User: This is an 88-residue minibinder against a DUF2442 domain-containing protein from Lentisphaerota.

Target: MICYLTNAKYLGDYRFLVVFSTGEKAELDLKKQLLSAPGVMGELFKKKPSSVRDFYLDPWPTLAWKCGYDIAPEKLYEIALSQKTHSKKKK

Starting binder: NNAAYEALDYFLKQARFKIYRYEKLGIGSLENLKDDMKWAFRYLVMQLEIDSYEDVSEILRMIDRAKSVEDLKRVVDRIDEVLRRLLQ

The predicted pose of the binder on its target:
């Protein structure tokens, strides 16, 4: 199945609620990815966290920003699996 | 099968579009394009059940070594050639 986003909502504090083409929904913490964005893009997200809110779904579709940063939906899917696993490790 | 070729064609279309947009608009970064391509390619390999380690490793190295839009265009063309051959 081709991996892409069908919906996304910004929750604040670098967190997103996304829906994948598989029908799966995930809450993602993207702080690491956004602050690690290459060059001036990462600096923008750090200096102006409110800029994270101004995402859009590009023609891929995936999360994209006007500054030119995007995150591959396949990467978002892996992040979702990883963060879901850490959440389930609670004792 | 038909679903496999559709997945490959979708990947190629999106990769070429992203490269073209970066080239024309000059916004974003080559590093972001390369990261996107690596994640999309790894997923495609898994989805298509490609088991040729040598071909996959060659392509991943080409992505890592790419230093220009022209390099990335060559990578996409190589992916097209290699995966289309392996799907036959």

How does it sit?

Model: The structures and effects discussed here are a model's predictions, plausible but never measured. Two binder helices meet the target. On helix 1, Tyr10, Gln14, Phe17 and Lys18 address the target's Ile2 and its loop around Trp60, with Lys18 pairing with target Asp58 and Asp70. Helix 2 runs from target Pro38 and Tyr69, past Asp70 and Ala72, to the helix bearing Glu74, Lys75 and Glu78, and on to Met1. This design is the first baseline.

User: What does Ala7Val+Gly28Asn+Tyr43Trp do?

Model: The predicted effect is negative, and the variant has no reliable pose. Ala7 and Gly28 only graze the target, whereas Tyr43, on helix 2, hydrogen-bonds to target Met1's backbone and rests against Cys3 and Glu74. Tryptophan lacks that hydroxyl, though any of the mutations could be responsible.

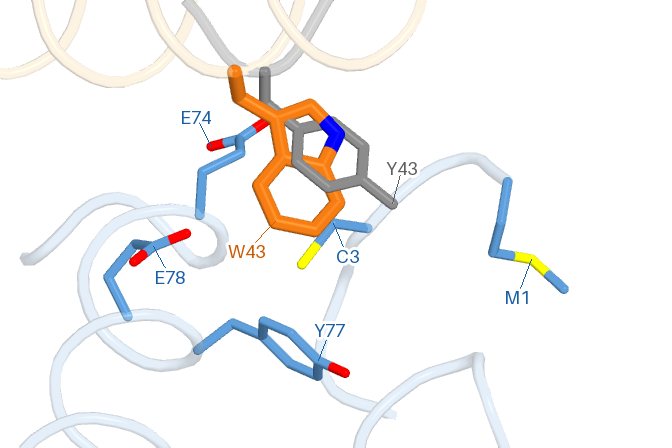
Tyr43Trp near target Met1, Cys3 and Glu74, with the old side chain gray, the new one orange and target residues blue. In every panel, a dashed line is a polar contact in that particular model; the text goes by what most predictions agree on, which may be fewer bonds.

User: And Gly28Ser+Asn32Leu+Trp39Tyr?

Model: It is far inferior by the score, with its placement uncertain. Leucine cannot reproduce Asn32's hydrogen bond to target Asp70's backbone. Trp39's packing on target Glu74, Lys75 and Glu78 may also suffer, and serine restricts the binder's loop.

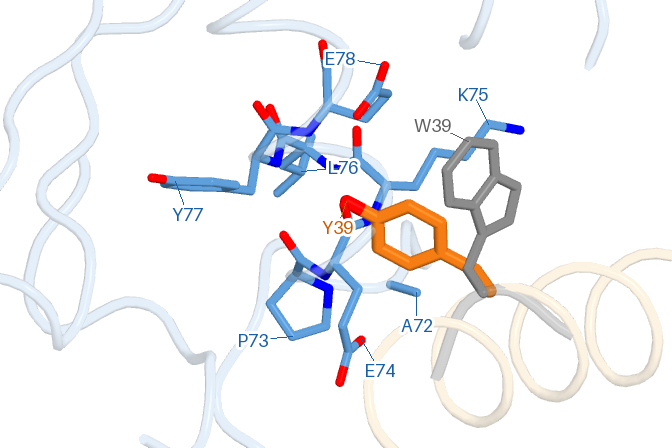
Trp39Tyr, overlaid on the baseline pose, beside target Glu74, Lys75 and Glu78.

User: Tyr10Arg alone?

Model: This is expected to be a weaker binder, and it no longer docks convincingly. Tyr10 lies against target Ile2 and hydrogen-bonds to Trp60's backbone. A flexible, charged chain probably does both jobs less well than a rigid ring with a hydroxyl.

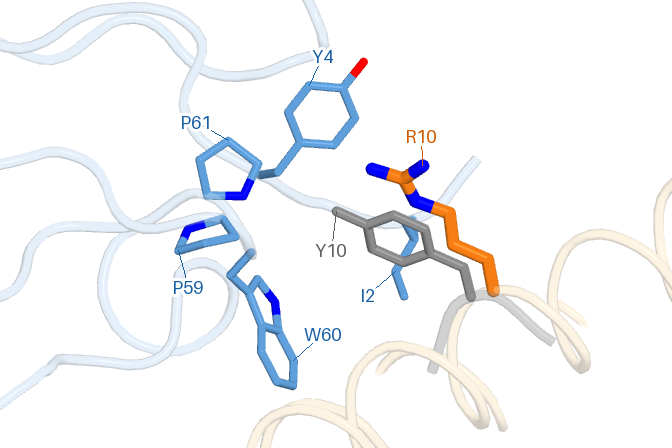
Tyr10Arg near target Ile2 and Trp60.

User: What about Tyr10Phe+Asp36Glu+Gln47Tyr?

Model: The variant is inferior by the score and finds no settled position. Phenylalanine drops Tyr10's hydroxyl, glutamate preserves the negative charge that Asp36 holds near target Asp70, and tyrosine adds bulk where Gln47 meets target Met1. Their effects cannot be separated.

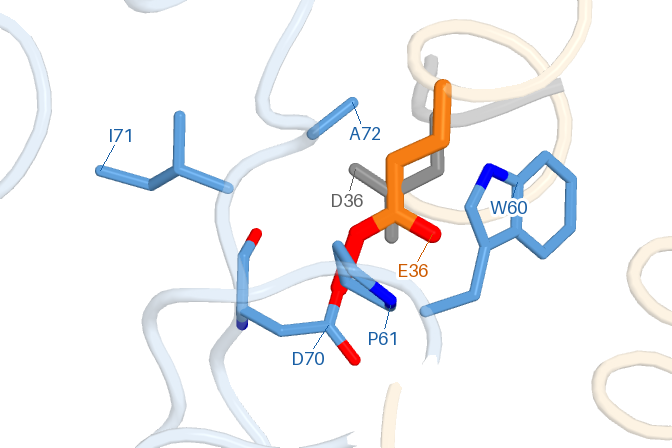
Asp36Glu beside target Trp60, Asp70 and Ala72.

User: Gln14His+Lys18Ile+Tyr43Phe?

Model: Its predicted effect is negative, leaving the pose in doubt. Isoleucine cannot form Lys18's salt bridges, phenylalanine cannot make Tyr43's hydrogen bond, and histidine changes a side chain touching target Trp60.

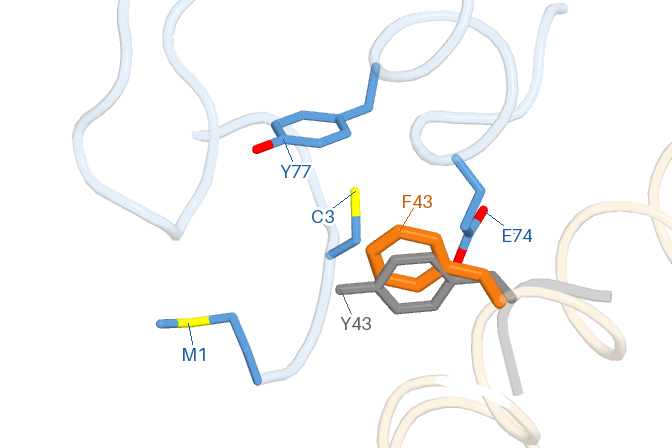
Tyr43Phe near target Met1, Cys3 and Glu74.

User: How does Ser29Leu fare?

Model: It is superior by the score and becomes the baseline. Ser29, in the binder's loop, hardly reaches target Pro38 and Met41, while leucine packs against both, plausibly covering a nonpolar patch. Binder Glu31 loses its contact with Pro38, and Gln14 gains a hydrogen bond to target Trp60's backbone.

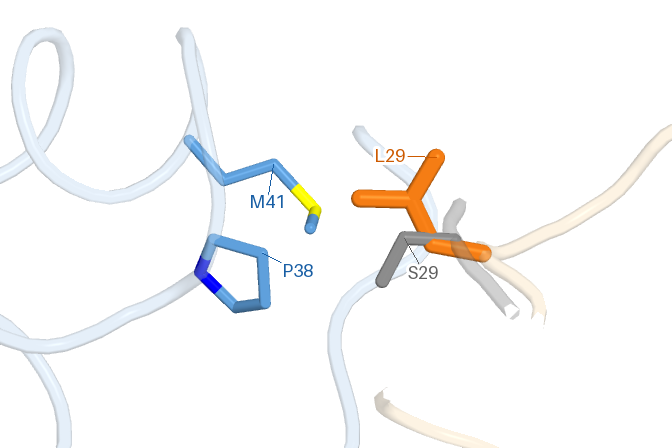
Ser29Leu beside target Pro38 and Met41.

User: Then Arg21Lys+Asp35Ser+Asp36Glu?

Model: A much weaker binder is expected, with no dependable pose. In the baseline, helix 1's Arg21 pairs with target Asp58 and Asp70, and Asp35 with target Lys75. Serine gives up the latter bridge, lysine may alter the former pairings, and glutamate again keeps an acid near Asp70.

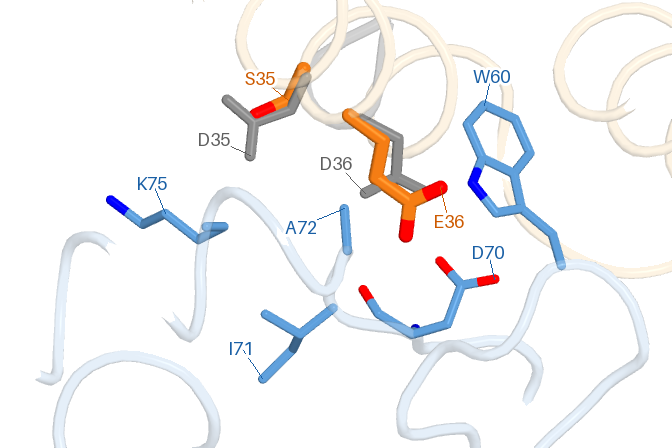
Asp36Glu+Asp35Ser near target Asp70, Ala72 and Lys75.

User: Lys18Tyr?

Model: The predicted effect is strongly negative, and the docking becomes uncertain. Here Lys18 touches target Trp60 and forms a salt bridge with Asp70. Tyrosine is neutral and bulkier, which likely suits this acidic spot poorly.

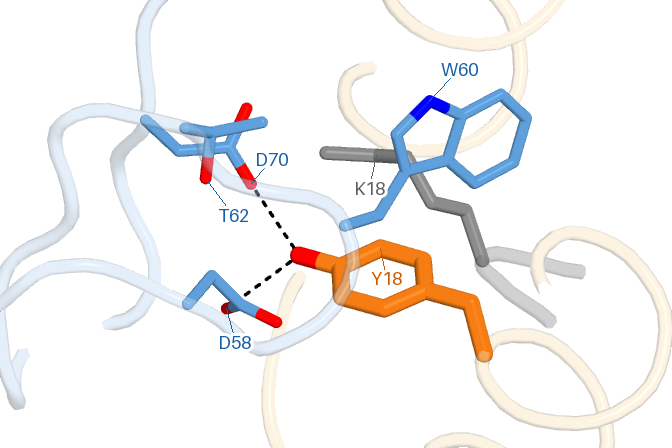
Lys18Tyr near target Asp58, Trp60 and Asp70.

User: What happens with Asn32Arg?

Model: By the score it is far inferior, and the model cannot place it firmly. Asn32 fits against target Tyr69 while hydrogen-bonding to Asp70's backbone. Arginine is probably too long for that geometry, however attractive the nearby negative charge.

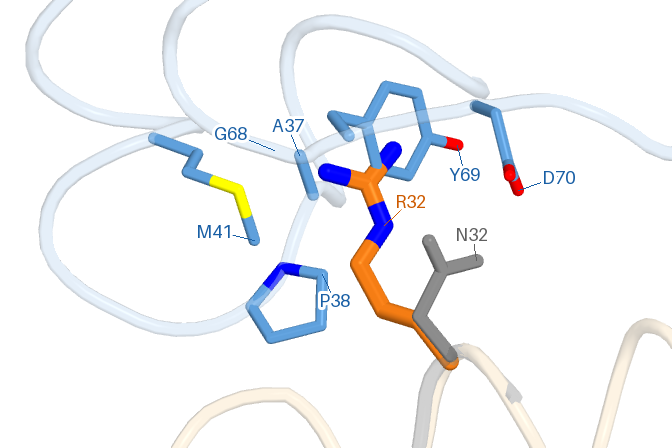
Asn32Arg, overlaid on the baseline pose, near target Tyr69 and Asp70.

User: Gln14Ser+Asn32Ser+Ala40Arg?

Model: It is expected to bind much more weakly, without a clear pose. The short serines may miss the backbone hydrogen bonds that Gln14 and Asn32 make. Ala40, on helix 2, just brushes target Trp60 and Glu74, and arginine might crowd that space.

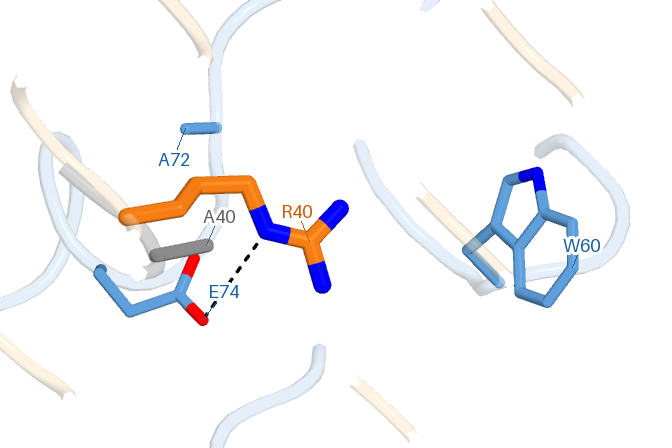
Ala40Arg near target Trp60, Ala72 and Glu74.

User: And Ala7Tyr+Arg21Glu+Leu29Asp?

Model: The predicted effect is large and negative, with no trustworthy placement. Glutamate reverses the charge facing target Asp58 and Asp70, aspartate brings charge to the nonpolar Pro38 and Met41, and tyrosine adds bulk near target Ile2.

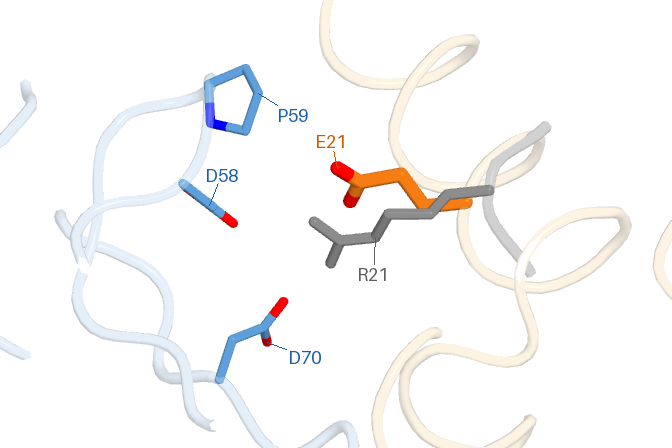
Arg21Glu, overlaid on the baseline pose, near target Asp58 and Asp70.

User: What of Ala7Phe+Arg21Glu+Asn32Ser?

Model: This variant is far inferior by the score and also lacks a firm pose. Leu29 stays, but the charge reversal recurs, alongside a shortened residue 32 and a ring at position 7. Repulsion is a reasonable suspect, though it is not isolated.

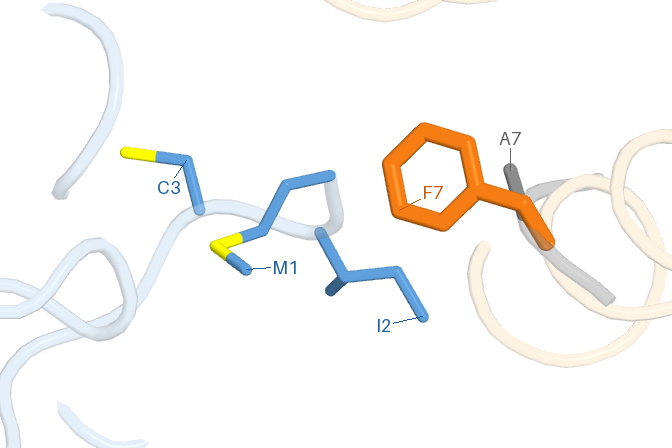
Ala7Phe, overlaid on the baseline pose, near target Met1, Ile2 and Cys3.

User: Asp36Tyr+Trp39Arg+Leu48Asn?

Model: It is expected to be a far weaker binder, and its position is unresolved. Tyrosine may be too large where Asp36 nestles against target Trp60 and Ala72, and arginine replaces the ring lying on target Lys75. Leu48 has no consistent target contact, so contacts say little about that mutation.

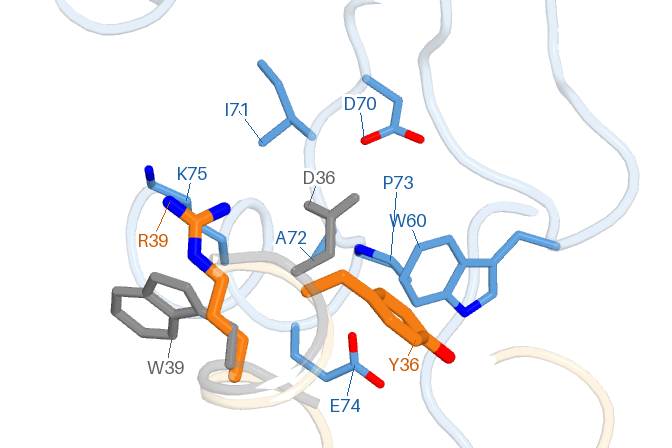
Trp39Arg+Asp36Tyr, overlaid on the baseline pose, near target Asp70, Ala72 and Lys75.

User: Phe17Tyr+Asp36Asn+Trp39Phe?

Model: The predicted effect is strongly positive, and all three mutations enter the baseline. Asn36 keeps the hydrogen bond to target Ala72's backbone, adds bonds to Asp70's backbone and side chain, and packs on Ile71 and Ala72. Exchanging a repelling acid for a similarly sized hydrogen-bond donor is the likeliest explanation, although no variant tests it alone. Phe39 still covers target Lys75 and Glu78 but leaves Glu74, and Tyr17 only skims target Pro59, where Phe17 packs.

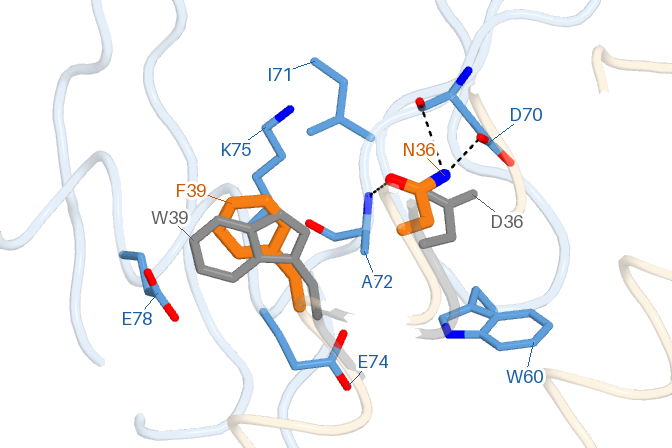
Asp36Asn+Trp39Phe near target Asp70, Ile71, Ala72, Lys75 and Glu78.

User: How about Tyr10His+Asn32Tyr+Asp35Gln?

Model: The variant is far inferior by the score, with no convincing docking. Histidine may fall short of target Trp60's backbone, tyrosine replaces Asn32's compact amide, and neutral glutamine forfeits the salt bridge with target Lys75.

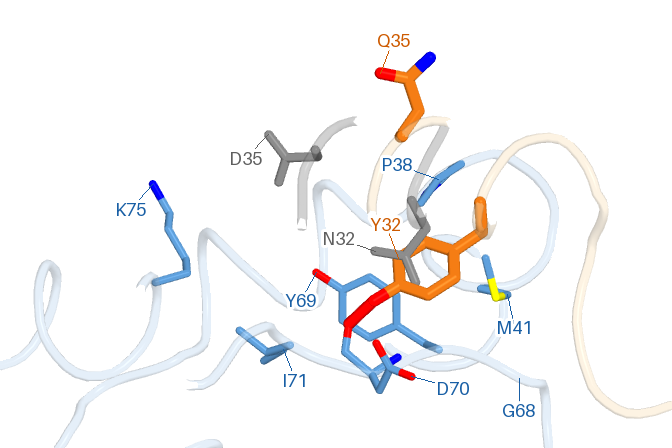
Asn32Tyr+Asp35Gln near target Tyr69, Asp70 and Lys75.

User: Tyr10Arg+Lys18Ser+Tyr43Phe?

Model: Much weaker binding is predicted, and the pose is unreliable. Both tyrosine hydroxyls that bond to the target's backbone disappear, and serine is probably too short to keep Lys18's packing on target Trp60. Tyr10Arg is already unfavorable alone in the starting design.

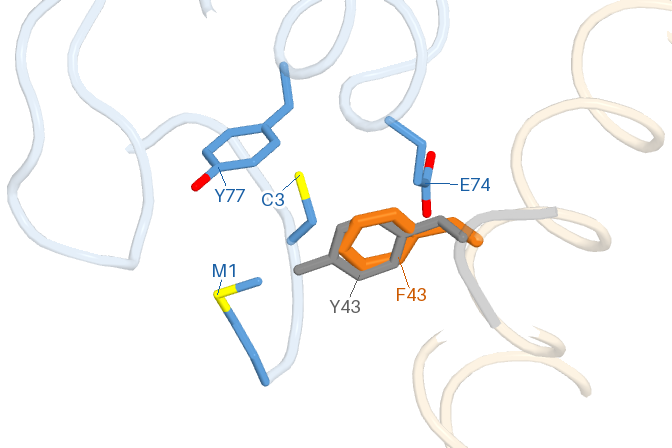
Tyr43Phe beside target Met1, Cys3 and Glu74.

User: And Gln14Arg?

Model: It is far superior by the score and becomes the baseline. Arginine gives up glutamine's hydrogen bond to target Trp60's backbone, but still packs on that residue and forms a salt bridge with target Glu74. Its long chain and charged tip appear to suit an aromatic ring with an acid nearby. Binder Lys13 now packs on Trp60, while Lys18 no longer does.

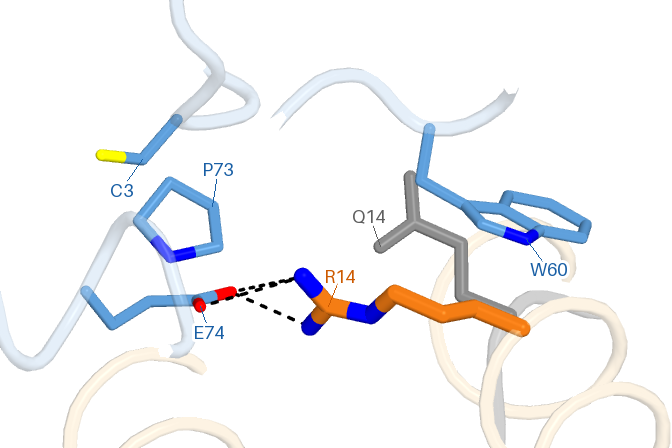
Gln14Arg near target Trp60 and Glu74.

User: Which design comes out best overall?

Model: The one carrying Gln14Arg+Phe17Tyr+Ser29Leu+Asp36Asn+Trp39Phe. It is expected to be a much stronger binder than the start, and its interface is modelled with confidence.

Final binder: NNAAYEALDYFLKRARYKIYRYEKLGIGLLENLKDNMKFAFRYLVMQLEIDSYEDVSEILRMIDRAKSVEDLKRVVDRIDEVLRRLLQ

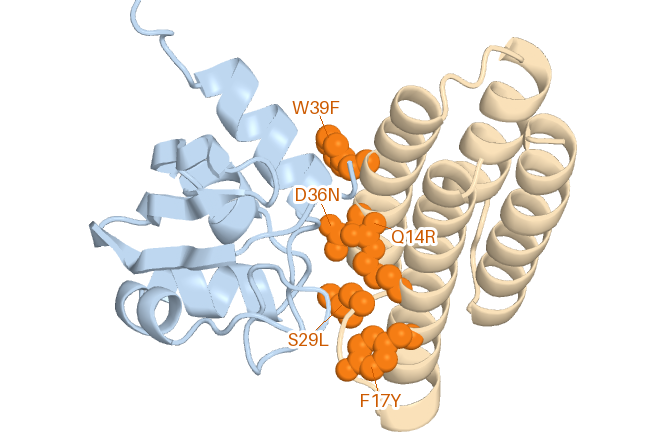
The final complex, with the target pale blue, the binder pale orange and side chains that differ from the start as orange spheres.

User: So what does this target want from a binder?

Model: The predictions favor surrounding target Trp60, as binder Tyr10, Lys13, Arg14 and Tyr17 do in the final design. They favor matched charges: Arg14 for target Glu74, Lys18 for target Asp58 and Asp70, and Asp35 for target Lys75. Small neutral amides at binder positions 32 and 36 suit the target's backbone from Asp70 to Ala72, and tyrosines at 10 and 43 combine packing with backbone hydrogen bonds. Nonpolar Leu29 covers target Pro38 and Met41, and aromatic Phe39 lies along target Lys75 and Glu78.

Single mutations argue against arginine at binder positions 10 and 32 and tyrosine at 18. Less certainly, since the evidence comes from combined mutations, the predictions disfavor acids at 21, 29 and 36, a bulky ring at 36, and losing Asp35's charge or Tyr43's hydroxyl.